# Substitutions in a minibinder against an anti-sigma factor antagonist

The target is an anti-sigma factor antagonist from Alphaproteobacteria.

Target sequence: MEYSLIDENDVKRVAFYGNIKASSRQKILEISKAMATSDKKEWVLDVHEFDYIDSSGLGMLIELHEEASSKGITLTITGAKPMVRRMFDLSKFDRLFKIVE

Starting binder sequence: NPKTPEEIEKEKEEYRKDLQEFRPVYEQLIKNLKKYLKDNPDLDEDDRKFNERQLRYVKKLVELIKAGDVDGVEKLNAHVRKHPHQ

Backbone model:
């Protein structure tokens, strides 16, 4: 998995390229570090390239939310394909993230 | 207005069916994570602990799904959301 950080006015967008999985953890930690030094309080996680998400991916997103919450950052997930959206729903991710189309 | 008992039971039954449909996906995640840990014996301690927690989580999740224990699944997931490092 690769990612880009994109500044869109007052929003930081994380564009994911490919699937998040156990081997992605170092890149997720890089995003967490970027949250610690950002002055933007709204971040969008663009997951439109996720074909699936596993428990490691869900766990990493929960850890991102923990970092974001500690910095007063609101996380929005956008672009979830039907299978990925079902995994978010099964895990009740709307209790942590704003999930939009 | 709070949900009626009938609405609560309908939602639980729908959730139980969704979990059963996804059980093979969760079982494959167990296999993939075991392979990842086996193939990467030199993970740093933080990465290793993270992946071991995920393996314990998904094993417990499958156990609860097999038992049809929806309340147990919701309790497990609520714990993970609040305490991702445990």
């Amino acid at each position: 998995m690769e990612y880009s950080l994109i500044d869109e006015n007052d929003v930081k967008r994380v564009a994911f390229y490919g699937n998040i999985k156990a081997s992605s953890r170092q890149k997720i930690l890089e995003i967490s570090k970027a949250m610690a030094t950002s002055d933007k309080k709204e971040w969008v996680l663009d997951v439109h390239e996720f074909d699936y998400i596993d428990s490691s991916g869900l766990g990493m997103l929960i850890e991102l939310h923990e970092e974001a919450s500690s910095k007063g950052i609101t996380l929005t997930i956008t672009g979830a394909k039907p299978m990925v959206r079902r995994m978010f729903d099964l895990s009740k991710f709307d209790r942590l993230f704003k999930i939009v189309e | 207005n709070p949900k009626t008992p009938e609405e609560i039971e309908k939602e639980k039954e729908e959730y139980r069916k969704d979990l059963q449909e996804f059980r093979p996906v969760y079982e494959q995640l167990i296999k993939n994570l075991k392979k990842y840990l086996k193939d990467n014996p030199d993970l740093d301690e933080d990465d290793r602990k993270f992946n071991e927690r995920q393996l314990r989580y998904v094993k417990k999740l499958v156990e609860l799904i097999k038992a049809g224990d929806v309340d147990g699944v919701e309790k497990l997931n609520a714990h993970v959301r609040k305490h991702p490092h445990q």

Every structure and every effect on binding described here comes from computation, not from experiment.

## D46E + F50I

Binder D46 forms a salt bridge with target R25, while binder F50 lies against target R25, S56, G59, M60 and E63. What do a longer acid and a smaller, branched side chain do?

They are predicted to destabilize the complex greatly, and no reliable pose emerges. Isoleucine may cover too little of this broad patch. The starting binder remains the parent sequence, which changes only when a design improves on it.

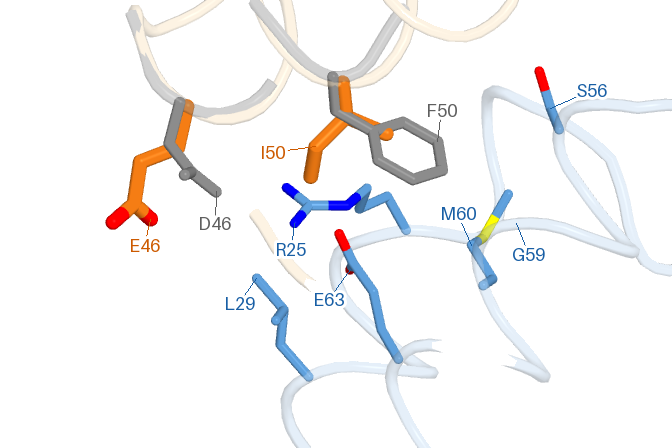
F50I + D46E overlaid on the parent pose near target R25, M60 and E63, with old side chains gray, new ones orange and target residues blue. These views use one predicted model apiece and draw its polar contacts as dashes; the text goes by what most predictions agree on, which may be fewer bonds.

## D47W + Q54T

Binder D47 pairs with target R25 and hydrogen-bonds to target Q26; binder Q54 touches target S56. How do tryptophan and threonine compare?

The predicted effect is strongly negative, with the binder's placement uncertain. Losing the acid that complements target R25 plausibly contributes.

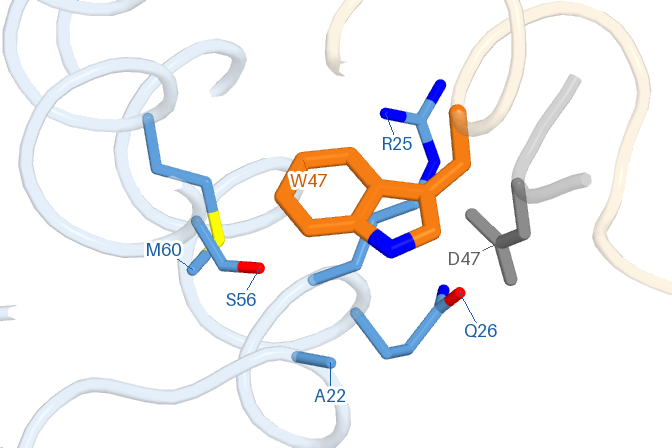
D47W beside target A22, R25 and Q26.

## F22I + V80L

Binder F22 nestles among target M83, R86, M87 and L90, and binder V80 grazes target I62. What if both change shape but stay hydrophobic?

This design is predicted to bind more weakly. Binder L80 now rests on target I62, but binder I22 retains only target L90, suggesting that the ring's reach outweighs the added contact.

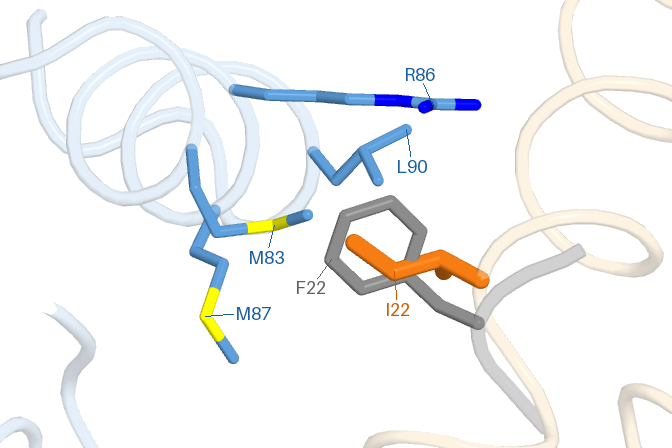
F22I among target M83, R86, M87 and L90.

## Y36W + F50W

Binder Y36 covers target A22 and S23, and binder F50 occupies the patch around target G59. What happens with larger rings?

The pair is predicted to destabilize the complex. Both tryptophans keep the old partners, and binder W50 adds a hydrogen bond to target E63. However, binder R53 loses its salt bridge to that glutamate, so extra bulk may disturb neighboring interactions.

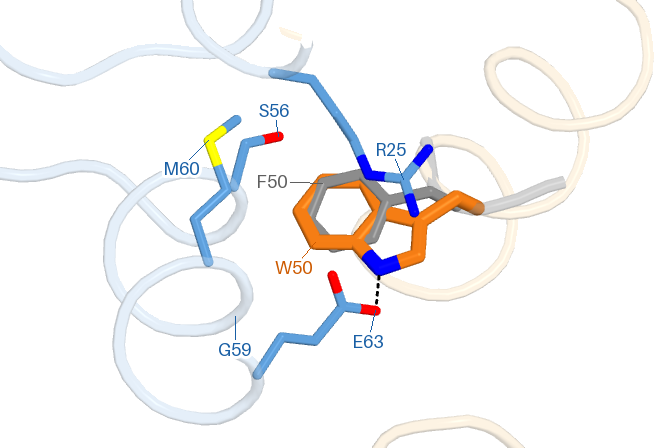
F50W against target R25, S56, G59, M60 and E63.

## Y26H + N51D

Binder Y26 leans on target M87, while binder N51 skims target A22 and S56. How do a smaller ring and a new acid fare?

Much weaker binding is predicted, without a dependable pose. Histidine may offer methionine too little nonpolar surface, and aspartate may be costly to bury.

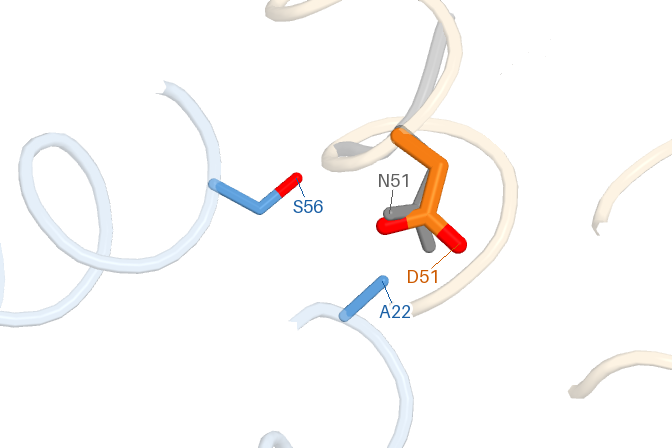
N51D overlaid on the parent pose near target A22 and S56.

## Y36W + R81Q

Binder R81 hydrogen-bonds to the target's S91 backbone and touches its L96, but sits near its positively charged R95. What follows from glutamine here, together with tryptophan at binder Y36, beside target A22 and S23?

A large destabilization is predicted, and the docking is unresolved. Any relief of charge repulsion apparently fails to offset the pair's costs.

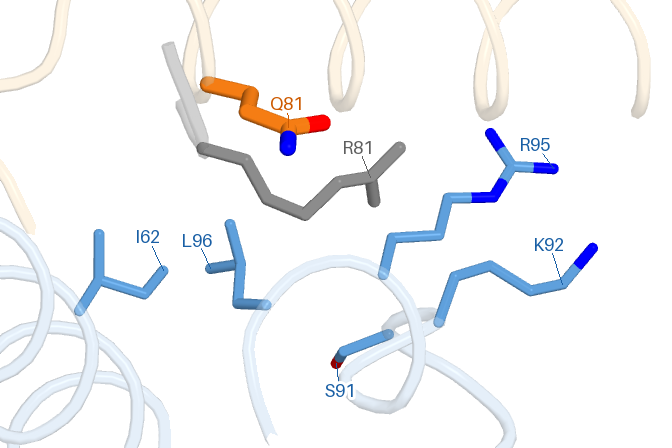
R81Q overlaid on the parent pose near target S91, R95 and L96.

## F22Q + N51K

Binder F22 contacts the target's M83, R86, M87 and L90; binder N51 only brushes target A22 and S56. What do an amide and a positive charge bring?

The design is predicted to bind far more weakly and has no clear pose. Glutamine probably suits this largely nonpolar patch poorly, although the lysine may also contribute.

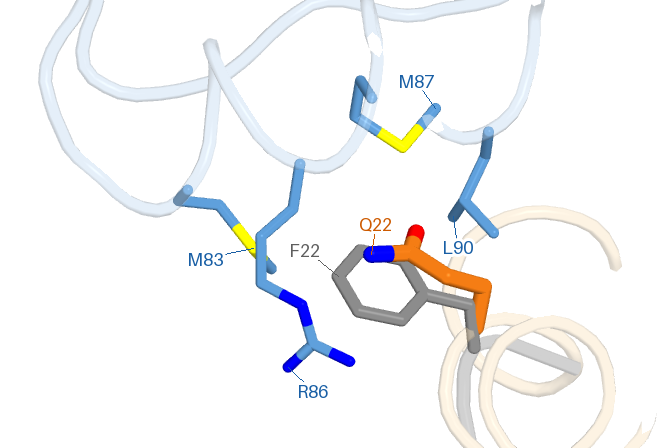
F22Q overlaid on the parent pose near target M83, R86, M87 and L90.

## L19E + R53M

Binder L19 touches target L90. Binder R53 pairs with target E63, close to the like charge of target R25. What if one position gains a charge and the other loses one?

The predicted effect is sharply negative, leaving no trustworthy arrangement. Giving up both a hydrophobic contact and a salt bridge is a likely cause.

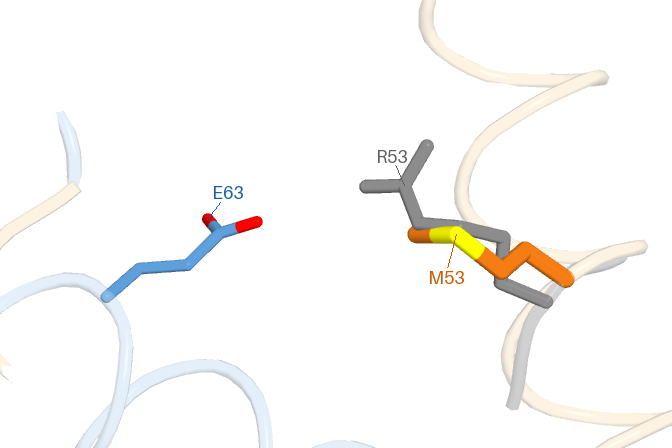
R53M overlaid on the parent pose near target E63.

## P5K + N51L

Binder P5 has no consistent target contact, and binder N51 lightly touches target A22 and S56. How does the binder respond to lysine and leucine?

It is predicted to bind more weakly. The pose changes, with binder L51 grazing target M83, M87 and L90, perhaps because leucine favors a competing hydrophobic contact.

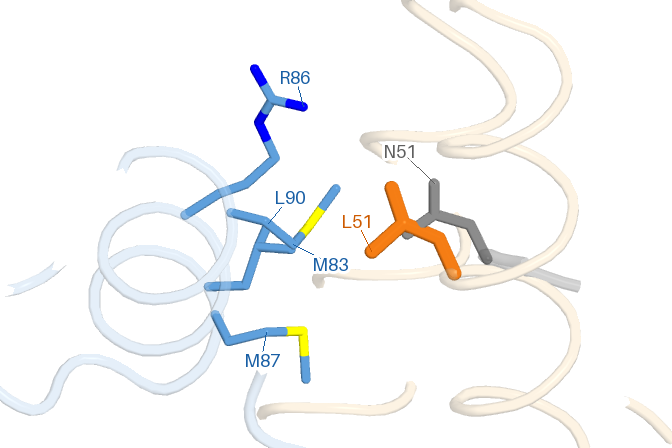
N51L near target M83, M87 and L90, with the parent overlaid on this design's pose.

## D47N + N77D

Binder D47 engages target R25 and Q26, whereas binder N77 scarcely reaches target L90 and S91. What comes of swapping acid and amide?

The swap is predicted to destabilize the complex, and the pose is uncertain. Asparagine preserves size but cannot form a salt bridge, hinting that charge matters at binder position 47.

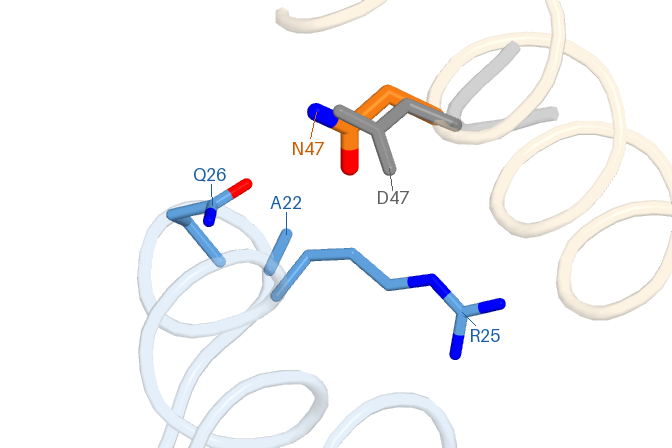
D47N beside target A22, R25 and Q26.

## F50Q + P84Y

Binder F50 spans the patch around target G59 and M60, and P84, in a binder loop, meets target I62. What if the first loses an aromatic ring and the second gains one?

Predicted binding is far weaker, with no settled pose. Lost packing at binder position 50 would fit the earlier designs, though replacing proline could also alter the loop.

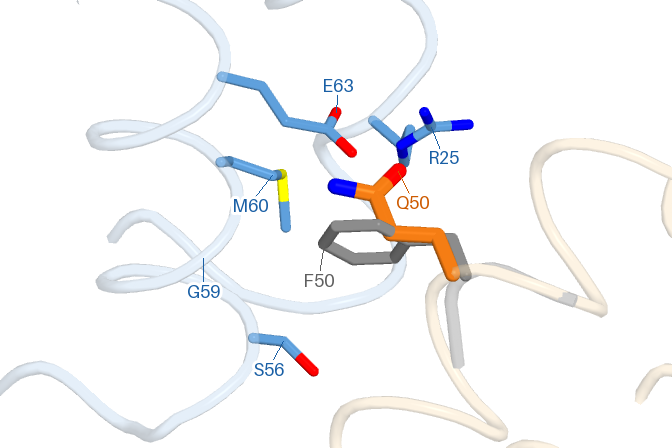
F50Q overlaid on the parent pose near target G59, M60 and E63.

## D46S + R81M

Binder D46 pairs with target R25, and binder R81 contacts target S91 and L96 near target R95. What results from making both neutral?

This design is predicted to bind more tightly and becomes the parent sequence. Binder S46 hydrogen-bonds to target R25, while binder M81 settles against target K92, F93 and L96. Since the glutamine design also removed arginine's charge, methionine's nonpolar packing may matter, but neither substitution is tested alone.

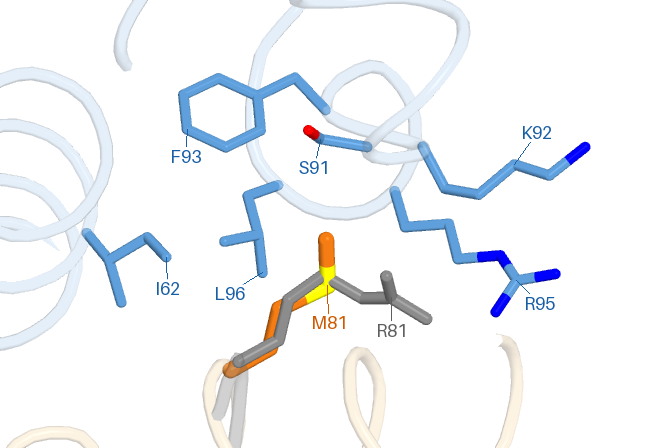
R81M among target K92, F93, R95 and L96.

## Y15R + D18E

Binder Y15 lies on target L90 and K92 and hydrogen-bonds to the former's backbone. Binder D18 pairs with target R86. How do arginine and glutamate perform?

They are predicted to destabilize the complex severely. The hydrogen bond and salt bridge survive, and both new residues touch target L90, but binder R15 loses target K92. Repulsion there is possible, though these modest contact changes hardly explain so large an effect.

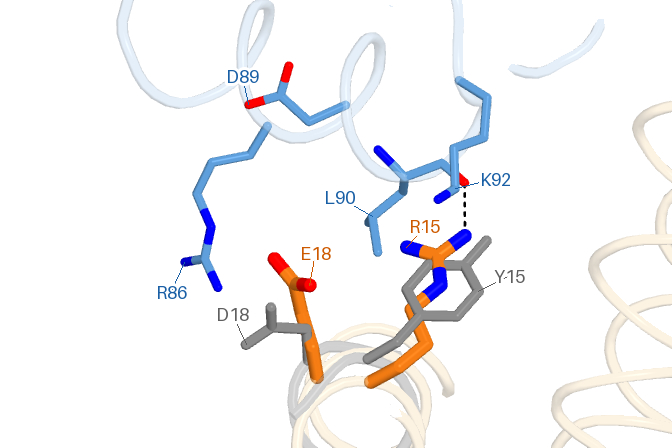
Y15R + D18E beside target R86, L90 and K92.

## R48K + V80I

Binder R48 lacks a lasting target contact, and binder V80 just reaches target I62. Do two conservative substitutions matter?

The predicted effect is positive, and both enter the parent sequence. The contacts do not explain why: neither residue gains a partner, and the binder's D18 and Y26 lose their interactions with target R86 and M87. Binder R53 does, however, escape the like charge of target R25.

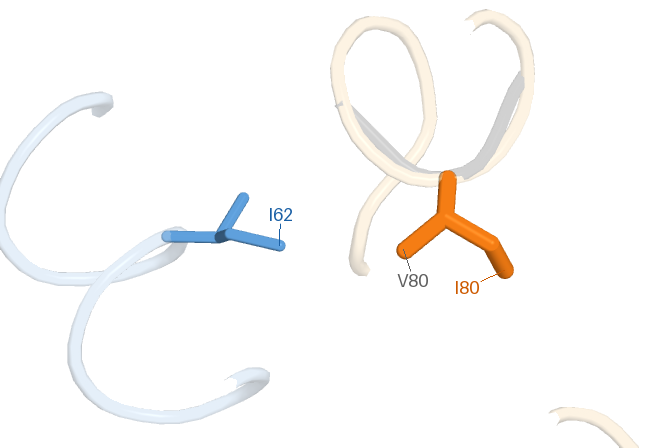
V80I beside target I62.

## F22D + D44P

Binder F22 sits on target M83, R86, M87 and L90, while D44, in a binder loop, has no regular partner. What do aspartate and proline change?

Binding is predicted to weaken, so neither is kept. The binder docks differently, its D22 skimming target M1 and G18, which suggests that the original patch does not readily accept a small acid.

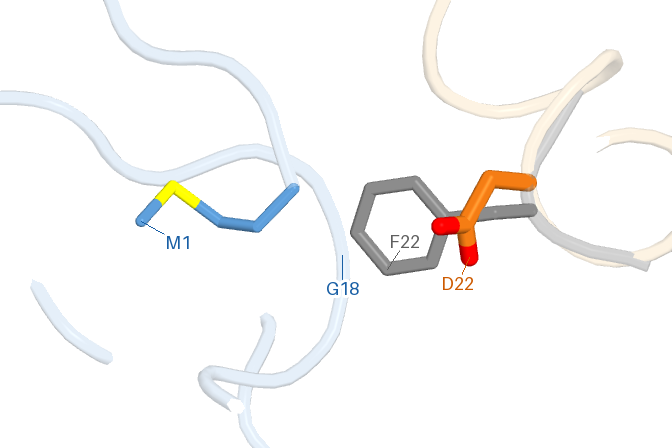
F22D near target M1 and G18, with the parent overlaid on this design's pose.

## D18T + Q54F

Binder D18 now only grazes target R86 and L90, and binder Q54 rests against target S55 and S56. How do threonine and phenylalanine fit?

The predicted effect is strongly negative, and the binder cannot be placed reliably. A rigid, nonpolar ring may crowd the serines while offering them no conventional hydrogen bond.

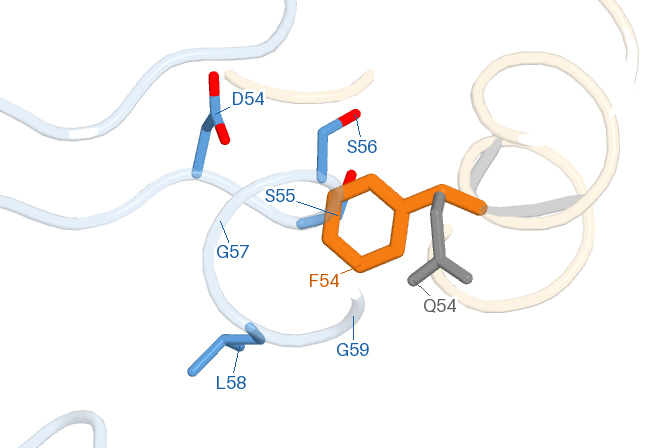
Q54F overlaid on the parent pose near target D54, S55 and S56.

## L29Q + D44N

Binder L29 touches target D54, and binder D44 makes no persistent contact. What happens when both become amides?

The pair is predicted to stabilize the complex and is carried forward. Binder Q29 still touches target D54 and adds a hydrogen bond to the target's S55 backbone, while binder N44 brushes target Q26. Binder Y26 also regains target M87. Glutamine plausibly suits this polar spot better than leucine, though its contribution is not isolated.

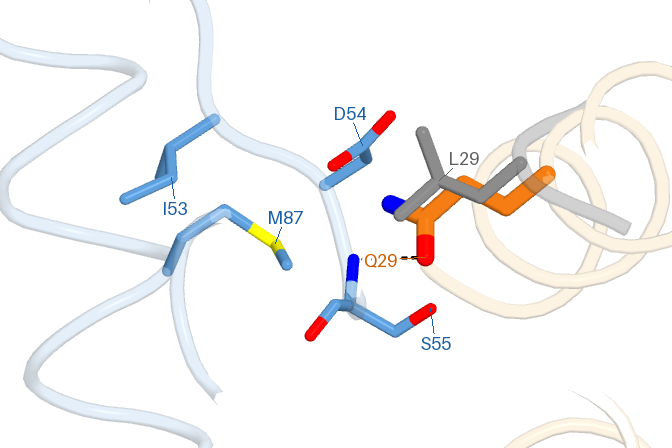
L29Q beside target I53, D54, S55 and M87.

## What the target wants from a binder

The best design overall carries L29Q + D44N + D46S + R48K + V80I + R81M and is predicted to bind far more tightly than the start.

Final binder sequence: NPKTPEEIEKEKEEYRKDLQEFRPVYEQQIKNLKKYLKDNPDLNESDKKFNERQLRYVKKLVELIKAGDVDGVEKLNAHIMKHPHQ

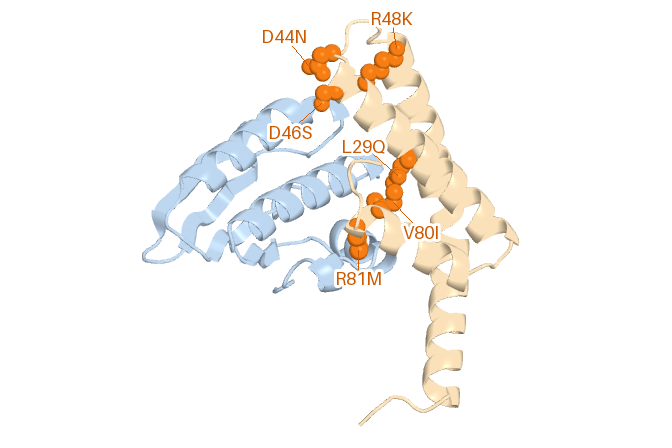
The final complex, with the target pale blue, the binder pale orange and side chains that differ from the start as orange spheres.

Because substitutions come in pairs, preferences at single positions are inferences. The predictions favor phenylalanine at binder positions 22 and 50, covering the patches around target M87 and G59 respectively. The binder's Y15, L19 and Y26 extend the packing over target L90 and M87, and methionine at binder position 81 suits target F93 and L96.

Around these, the predictions favor matched polar groups: the binder's S46 and acidic D47 facing target R25, its acidic D18 and E21 facing target R86, and its Q29, N51 and Q54 hydrogen-bonding to target S55 and S56.

They disfavor designs that replace either phenylalanine, remove the charge at binder position 47, or put charged or hydrophobic residues at binder position 51. Designs that add charge at binder positions 15 or 19, or replace binder Q54, are likewise predicted to bind much more weakly.